User: A tyrosine in one of the target's loops stands out at this site, where the binder's opening loop and helices converge on it. The target is a bacterial GCN5-related N-acetyltransferase, and its partner is a 75-residue minibinder.

Target: MRYIRLAKTEDTESIVNLYQSLIGTPGCAWSIEYPTIAEVQNDIKNSSLYCMCDDNDNIIAAAAAGSDNELEHLFWNSLMKNPCELARVGVKQSMQNQGLGYVIVDHVIKDVKKRGFDGIRMLVSKSNPSALALYEKLKFHRCGETRMYNIDWFCYEMVL

Starting design: RRKYSRPSRPYRKATRDYYRELKRFREEGKFKGMSEDEAMDFLAEKREEHLGELGESAEPDEDDIDYLRQLLARL

This is the structural model for those sequences.
């Protein structure tokens, strides 16, 4: 029986391992330099890191969602007073294509709305068609494009 | 190929602050009437102010040029 919760300090190594296991997989823009333990620790400290656990409490998916400090400089179509950034969404590779990304992100959308965010912003690599399809299905709106960190991104937003 | 690395956290913060300042200048009308060359010179000036202490070149890179394109498209 799977469940979703905010990550705790003791989850740090498991989530870092999950993220690192996805480096080099199709569509993944991550590397050994990002995401690191520093991102995970900061996300946990800010109550911004969600994880999905299996029946044995193994972490099988994670997503970061908190106050947007990274994307403010970009050009968003919707005005947001309290924007949330959705980032670092990962599903254990062996369990991908089973709808788990949809489940964790749908949970996050509902929870950040309850927490008082009035919108969500995110960047999705143009080279990650699975992620693009996921966020389109979740009704995120593509609102722009940008190049950052030598990667070409689409900009997605959702008003909550 | 795999020599591609994500910039350090100080670099990312400085770059975000640099772009935020450029965005504010656009809102204030700074880029109105500028040639592309004048805009690139202004970018280089601001890049040096924000990233120079990190040892980065003042010359705008491909990310900066893309950001300028977005800035000018919103004039």

How are changes to the binder judged?

Reply: Each trial is compared with the working design, the best so far. All structures and outcomes here, including the contacts around that tyrosine, Y149, come from prediction rather than measurement.

User: Binder Y19, in helix 1, rests against target H73. Does Y19I strengthen or weaken the complex?

Reply: It weakens the predicted complex greatly. The variant cannot be placed reliably, so its contacts are unknown. A short, branched isoleucine probably cannot replace the broad ring lying against the histidine.

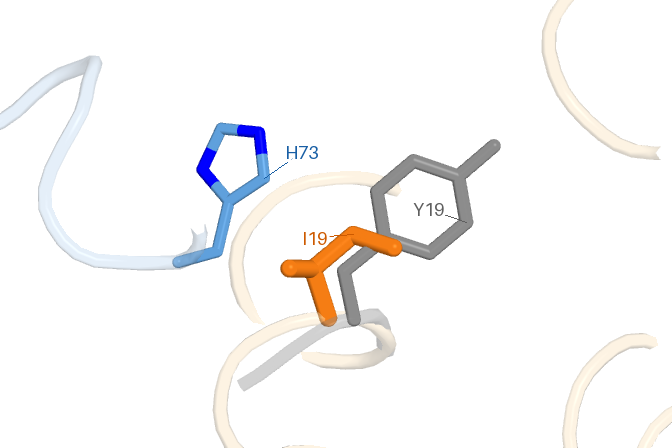
Y19I laid onto the earlier pose, with the old side chain gray, the new one orange and target H73 blue. Here and below, any dashes link polar atoms that lie close in one sampled model; the text goes by what most predictions agree on, which may be fewer bonds.

User: Binder R20, also in helix 1, forms a salt bridge with target E72 and touches H73. Does R20A weaken binding?

Reply: No, predicted binding looks unaffected, and the working design keeps R20. Alanine makes no stable target contact, while nearby binder K23 loses backbone hydrogen bonds and R26 gains one. The salt bridge apparently adds little overall.

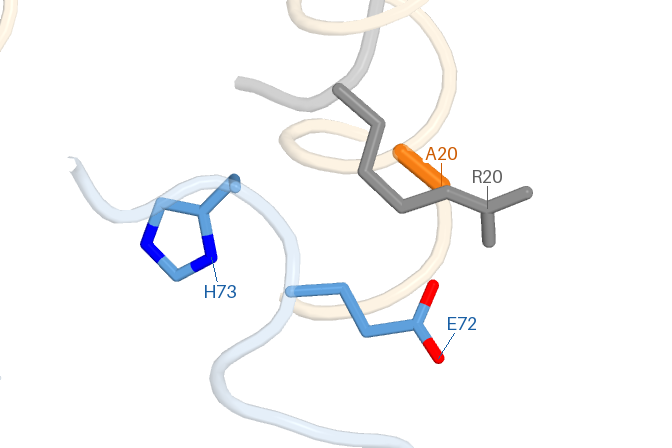
R20A beside target E72 and H73.

User: In helix 3, binder Y67 lies against target H73 and F75 and hydrogen-bonds to the H73 backbone. Should I expect Y67E to boost binding?

Reply: No, expect a steep decline. No dependable pose emerges. Glutamate removes the aromatic surface and puts a charge beside a phenylalanine, which likely suits this patch poorly.

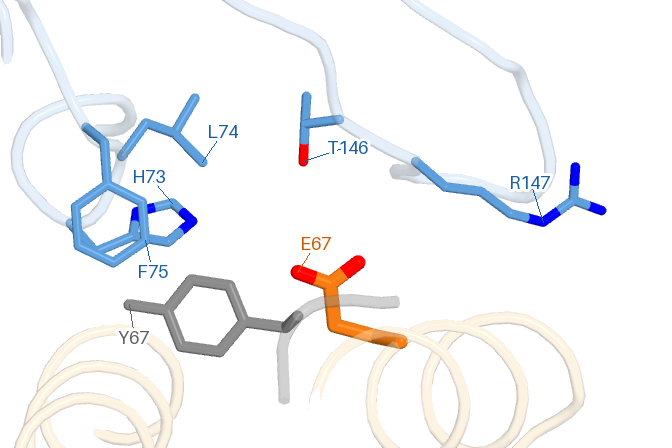
Y67E with target H73, L74, F75, T146 and R147.

User: Binder R12, in helix 1, pairs with target E39 and leans on Y149. If the working design acquires R12H, which way would binding move?

Reply: Downward, the prediction says. Histidine finds no lasting contact, the pose shifts, and binder Q70 stops packing against target T146. Histidine is shorter and mostly uncharged, so it probably cannot sustain arginine's pairing.

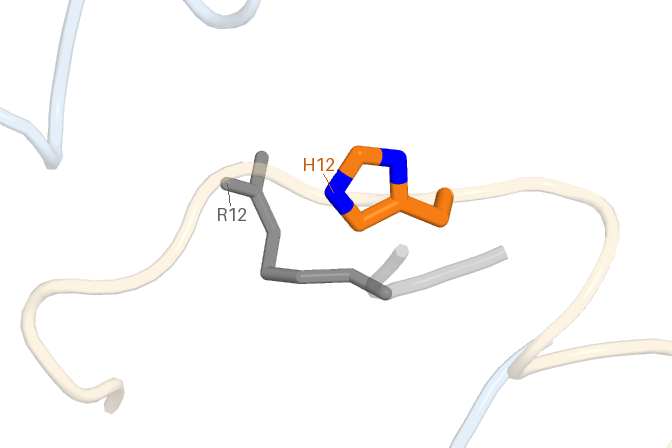
R12H, with the old binder laid onto the new pose.

User: How does R12F, replacing that same link to target E39 and Y149, alter recognition?

Reply: Predicted recognition worsens. Phenylalanine touches target Y149 and E70 but cannot form a salt bridge, suggesting that packing alone is insufficient among these acidic residues.

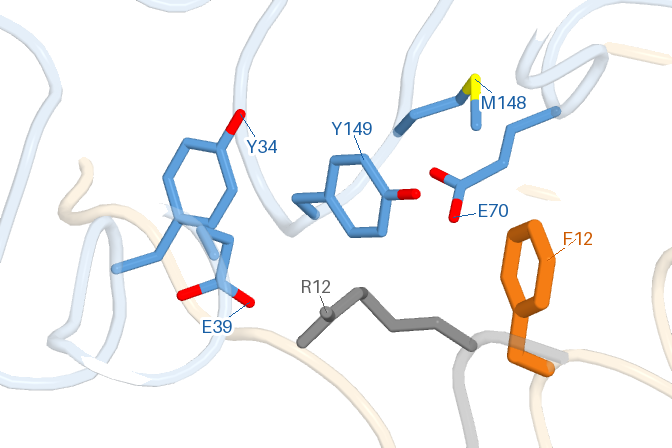
R12F among target Y34, E39, E70, M148 and Y149.

User: Binder D63, in helix 3, contacts target R147 and M148, salt-bridges to R147 and hydrogen-bonds to the Y149 and N150 backbone. Is D63W tolerated without loss of affinity?

Reply: No, predicted affinity is lost. Tryptophan lies against target L74, T146 and R147 and bonds to the R147 backbone, while binder D66 loses its own bond there. The added bulk seems a poor trade for a carboxylate that accepts hydrogen bonds from the target loop.

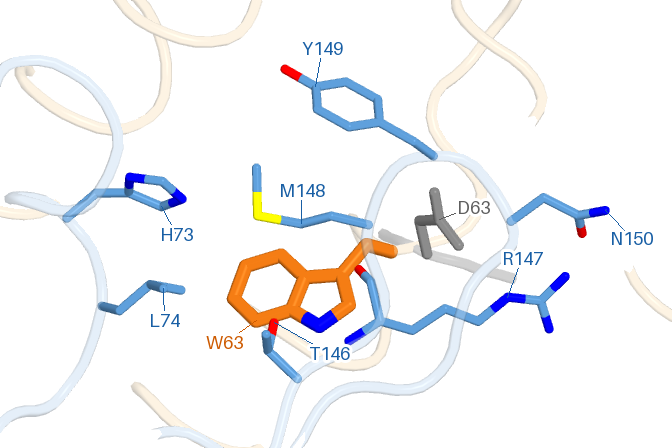
D63W with target residues including L74, T146, R147, Y149 and N150.

User: R12E reverses the charge of the binder arginine touching target E39 and Y149. Does it strengthen or weaken the complex?

Reply: It weakens the modelled complex. Glutamate hydrogen-bonds to target Y149 but sits near the negative E70. Exchanging attraction for repulsion is the likely cost.

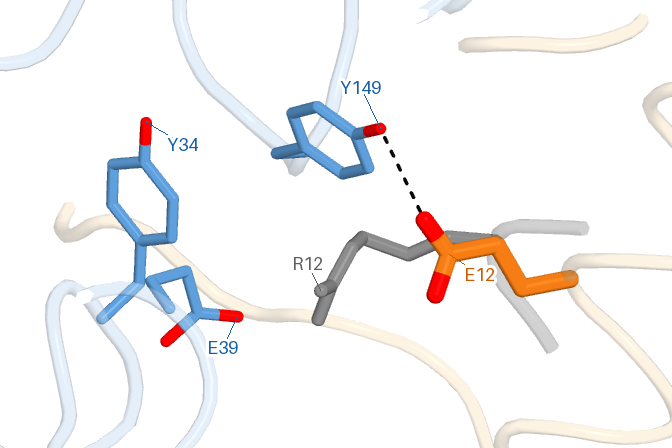
R12E with target Y34, E39 and Y149.

User: Binder E62, in helix 3, makes a salt bridge with target R147. Does E62Y weaken binding?

Reply: Yes, it is predicted to. Tyrosine still touches R147, but binder D63 and Q70 lose hydrogen bonds to target N150 and T146, respectively. An acidic side chain may suit this positive neighbour better than a bulky neutral ring. The starting sequence remains the working design.

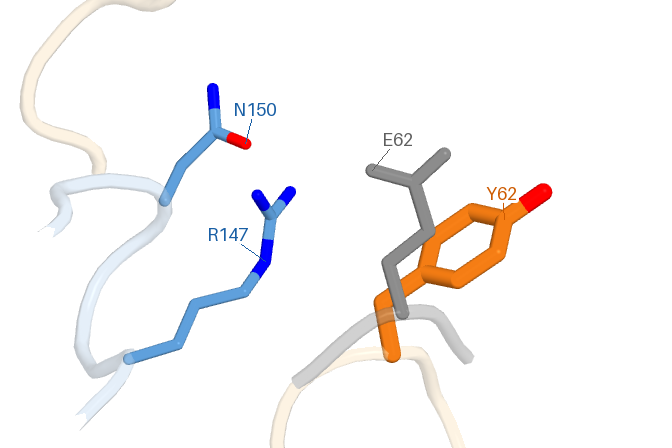
E62Y near target R147 and N150.

User: Back at binder R20, which pairs with target E72 and touches H73, should I expect R20L to boost binding?

Reply: Yes, a boost is predicted, and R20L enters the working design. Leucine rests against target E72 and H73 without the salt bridge, plausibly supplying a well-sized nonpolar surface. Distant contacts may contribute too: binder R2 pairs with target D152, and binder Y4 gains a backbone hydrogen bond to target A29. Binder R12 also switches partners, from target E39 to E70.

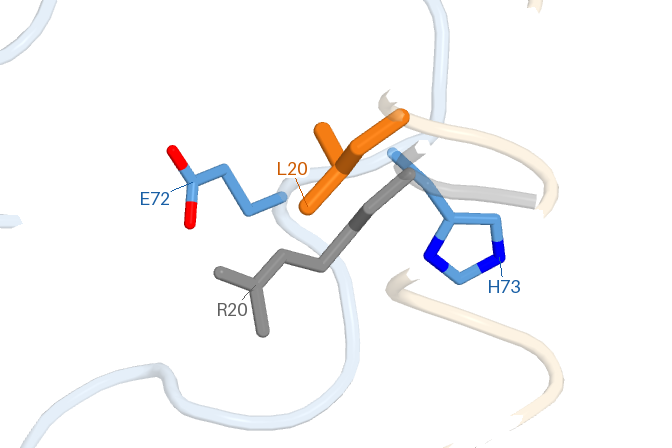
R20L beside target E72 and H73.

User: Binder R12 now pairs with target E70 and still leans on Y149. With R12N, which way would binding move?

Reply: Sharply downward, by prediction. Asparagine touches and hydrogen-bonds to Y149, but the pose shifts and the binder's opening loop loses its new links to target D152 and A29. A short, neutral amide seems unable to replace arginine's reach and charge.

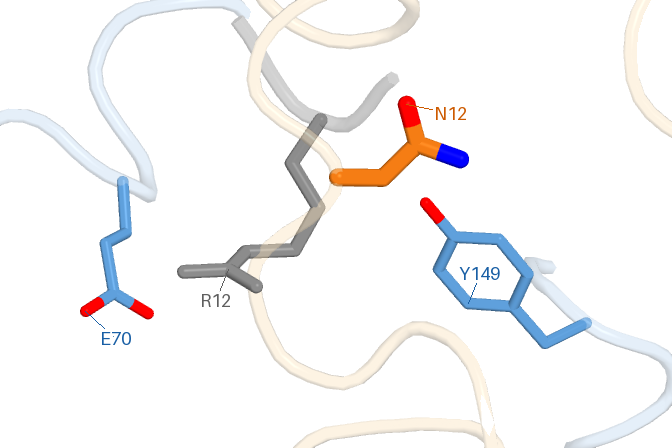
R12N with target E70 and Y149.

User: Binder L20 sits against target E72 and H73. How does L20Y alter recognition?

Reply: Predicted recognition worsens greatly, leaving no trustworthy pose to inspect. Since alanine matches arginine here and leucine improves on it, tyrosine's large, rigid ring may simply not fit.

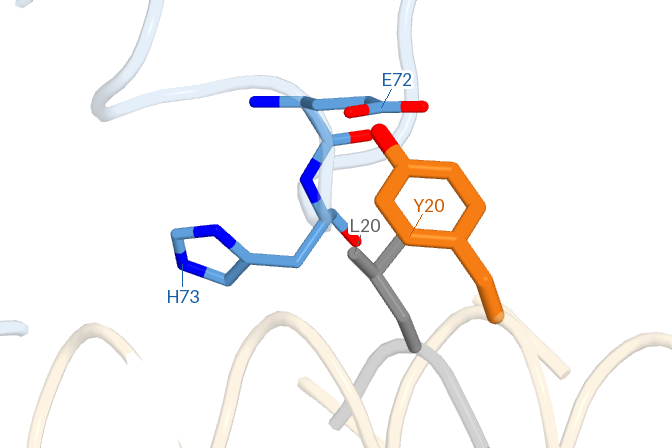
L20Y laid onto the earlier pose, with target E72 and H73.

User: Binder E62 both touches and salt-bridges to target R147. Is E62D tolerated without loss of affinity?

Reply: Yes, with predicted affinity about unchanged, though the working design retains E62. Aspartate touches R147 without the salt bridge. That bridge therefore looks dispensable, and tyrosine's earlier penalty may reflect its bulk or the loss of a nearby negative charge.

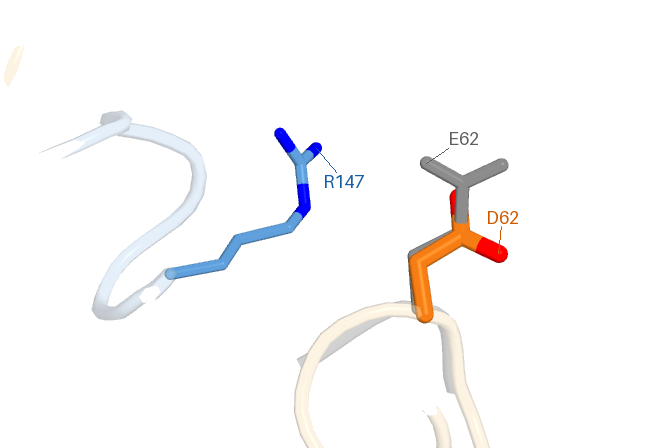
E62D beside target R147.

User: Binder D63 currently contacts target R147 and M148, with a salt bridge to R147 and a hydrogen bond to the Y149 backbone. Does D63E strengthen or weaken the complex?

Reply: It strengthens the predicted complex, so D63E joins R20L in the working design. Glutamate keeps the packing, gives up the salt bridge and bonds to the backbone of both target Y149 and N150. Its extra methylene probably positions the carboxylate better against that loop. The backbone of binder K3 and S5 also gains hydrogen bonds to the same stretch.

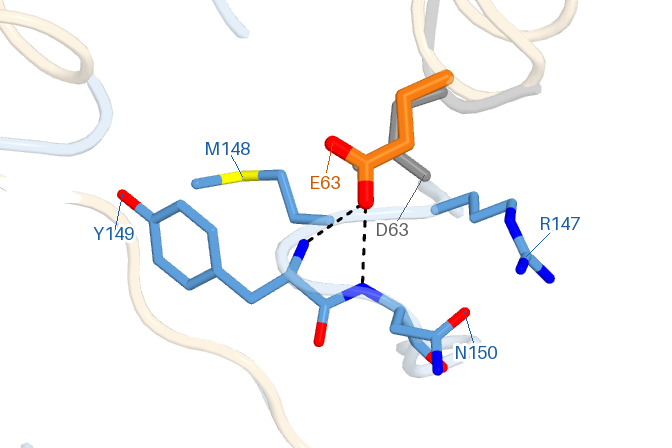
D63E with target R147, M148, Y149 and N150.

User: In the opening loop, binder Y4 now nestles among target W30, Y34, Y149, I151 and W153, with a backbone hydrogen bond to S31. Does Y4H weaken binding?

Reply: Yes, computed binding falls. Histidine only grazes target E33 and N150, and binder R2 loses contacts too. The smaller, more polar ring probably fills this largely aromatic pocket less well.

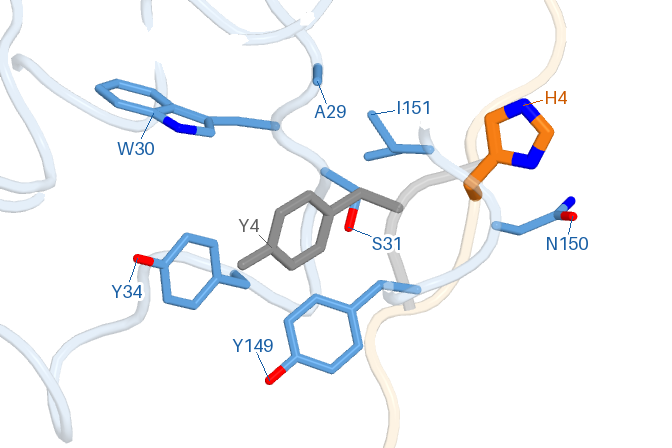
Y4H with target residues including W30, S31, Y34, Y149 and I151.

User: In the same loop, binder R6 touches target Y34 and pairs with E39, but lies near the positive R88. Should I expect R6L to boost binding?

Reply: No, expect a decline. Leucine contacts target Y34 and W153, and binder R12 takes over the pairing with E39, but binder K3 and Y4 lose backbone hydrogen bonds. Arginine may hold the loop in place well enough to outweigh any repulsion.

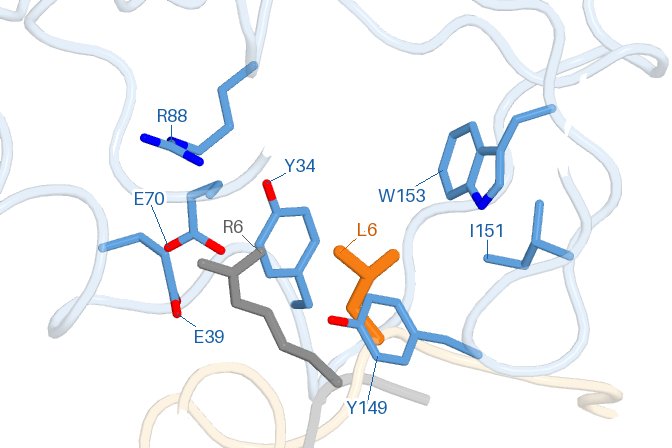
R6L with target residues including Y34, E39, R88 and W153.

User: Binder R16, in helix 1, touches target N69, E70 and H73, bonding to the N69 backbone and pairing with E70. If the working design acquires R16K, which way would binding move?

Reply: Probably nowhere: predicted binding stays flat, and R16 is kept. Lysine preserves the backbone bond and the H73 contact, and pairs with target E72 instead. Either positive side chain appears to suit this acidic loop.

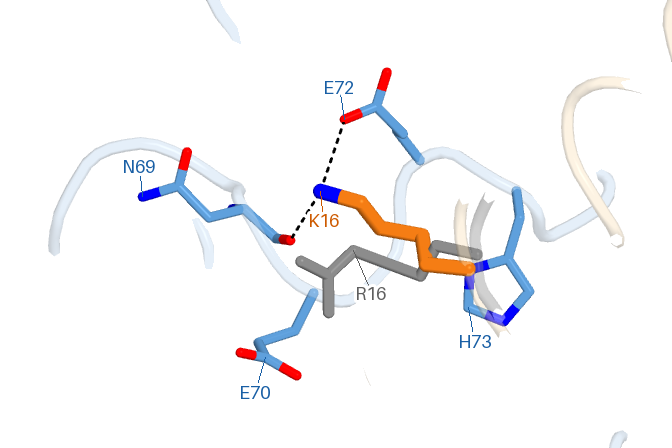
R16K among target N69, E70, E72 and H73.

User: How does R12I, replacing the binder arginine that contacts target E70 and Y149, alter recognition?

Reply: Modelled recognition becomes far worse, so R12 stays. No reliable pose is available to explain why, but isoleucine, like the other replacements here, lacks a long, positively charged side chain.

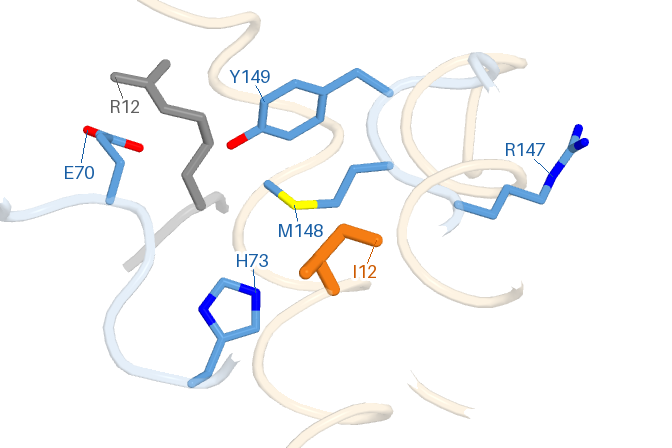
R12I laid onto the earlier pose, with target E70, H73, R147, M148 and Y149.

User: Which design ranks highest overall?

Reply: The one carrying R20L and D63E. Its predicted binding is far better than that of the start, and its interface is modelled with confidence.

Final design: RRKYSRPSRPYRKATRDYYLELKRFREEGKFKGMSEDEAMDFLAEKREEHLGELGESAEPDEEDIDYLRQLLARL

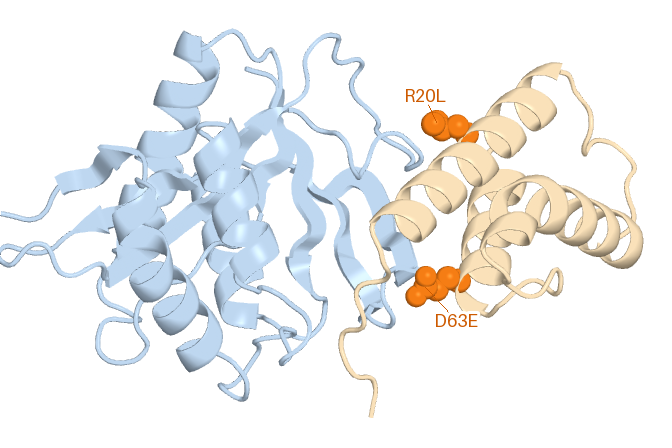
The whole final complex, with the target pale blue, the binder pale orange and side chains that differ from the start as orange spheres.

User: What does this target want from a binder?

Reply: The predictions favor tyrosines at binder positions 19 and 67, against target H73 and, for 67, F75, and another at position 4 in the aromatic pocket. The smaller or charged replacements tried all fare worse, especially at 19 and 67.

They also favor positive side chains facing the target's glutamates: arginine at binder positions 6 and 12, and arginine or lysine at 16. Position 20 does best with a medium-sized nonpolar leucine, despite the neighbouring target E72.

Along target R147 to N150, the preference is for acids: glutamate at binder position 63 to reach the loop backbone, and either glutamate or aspartate at 62. The predictions argue against bulky aromatics at 20, 62 and 63, and against removing the positive charge at 6 or 12.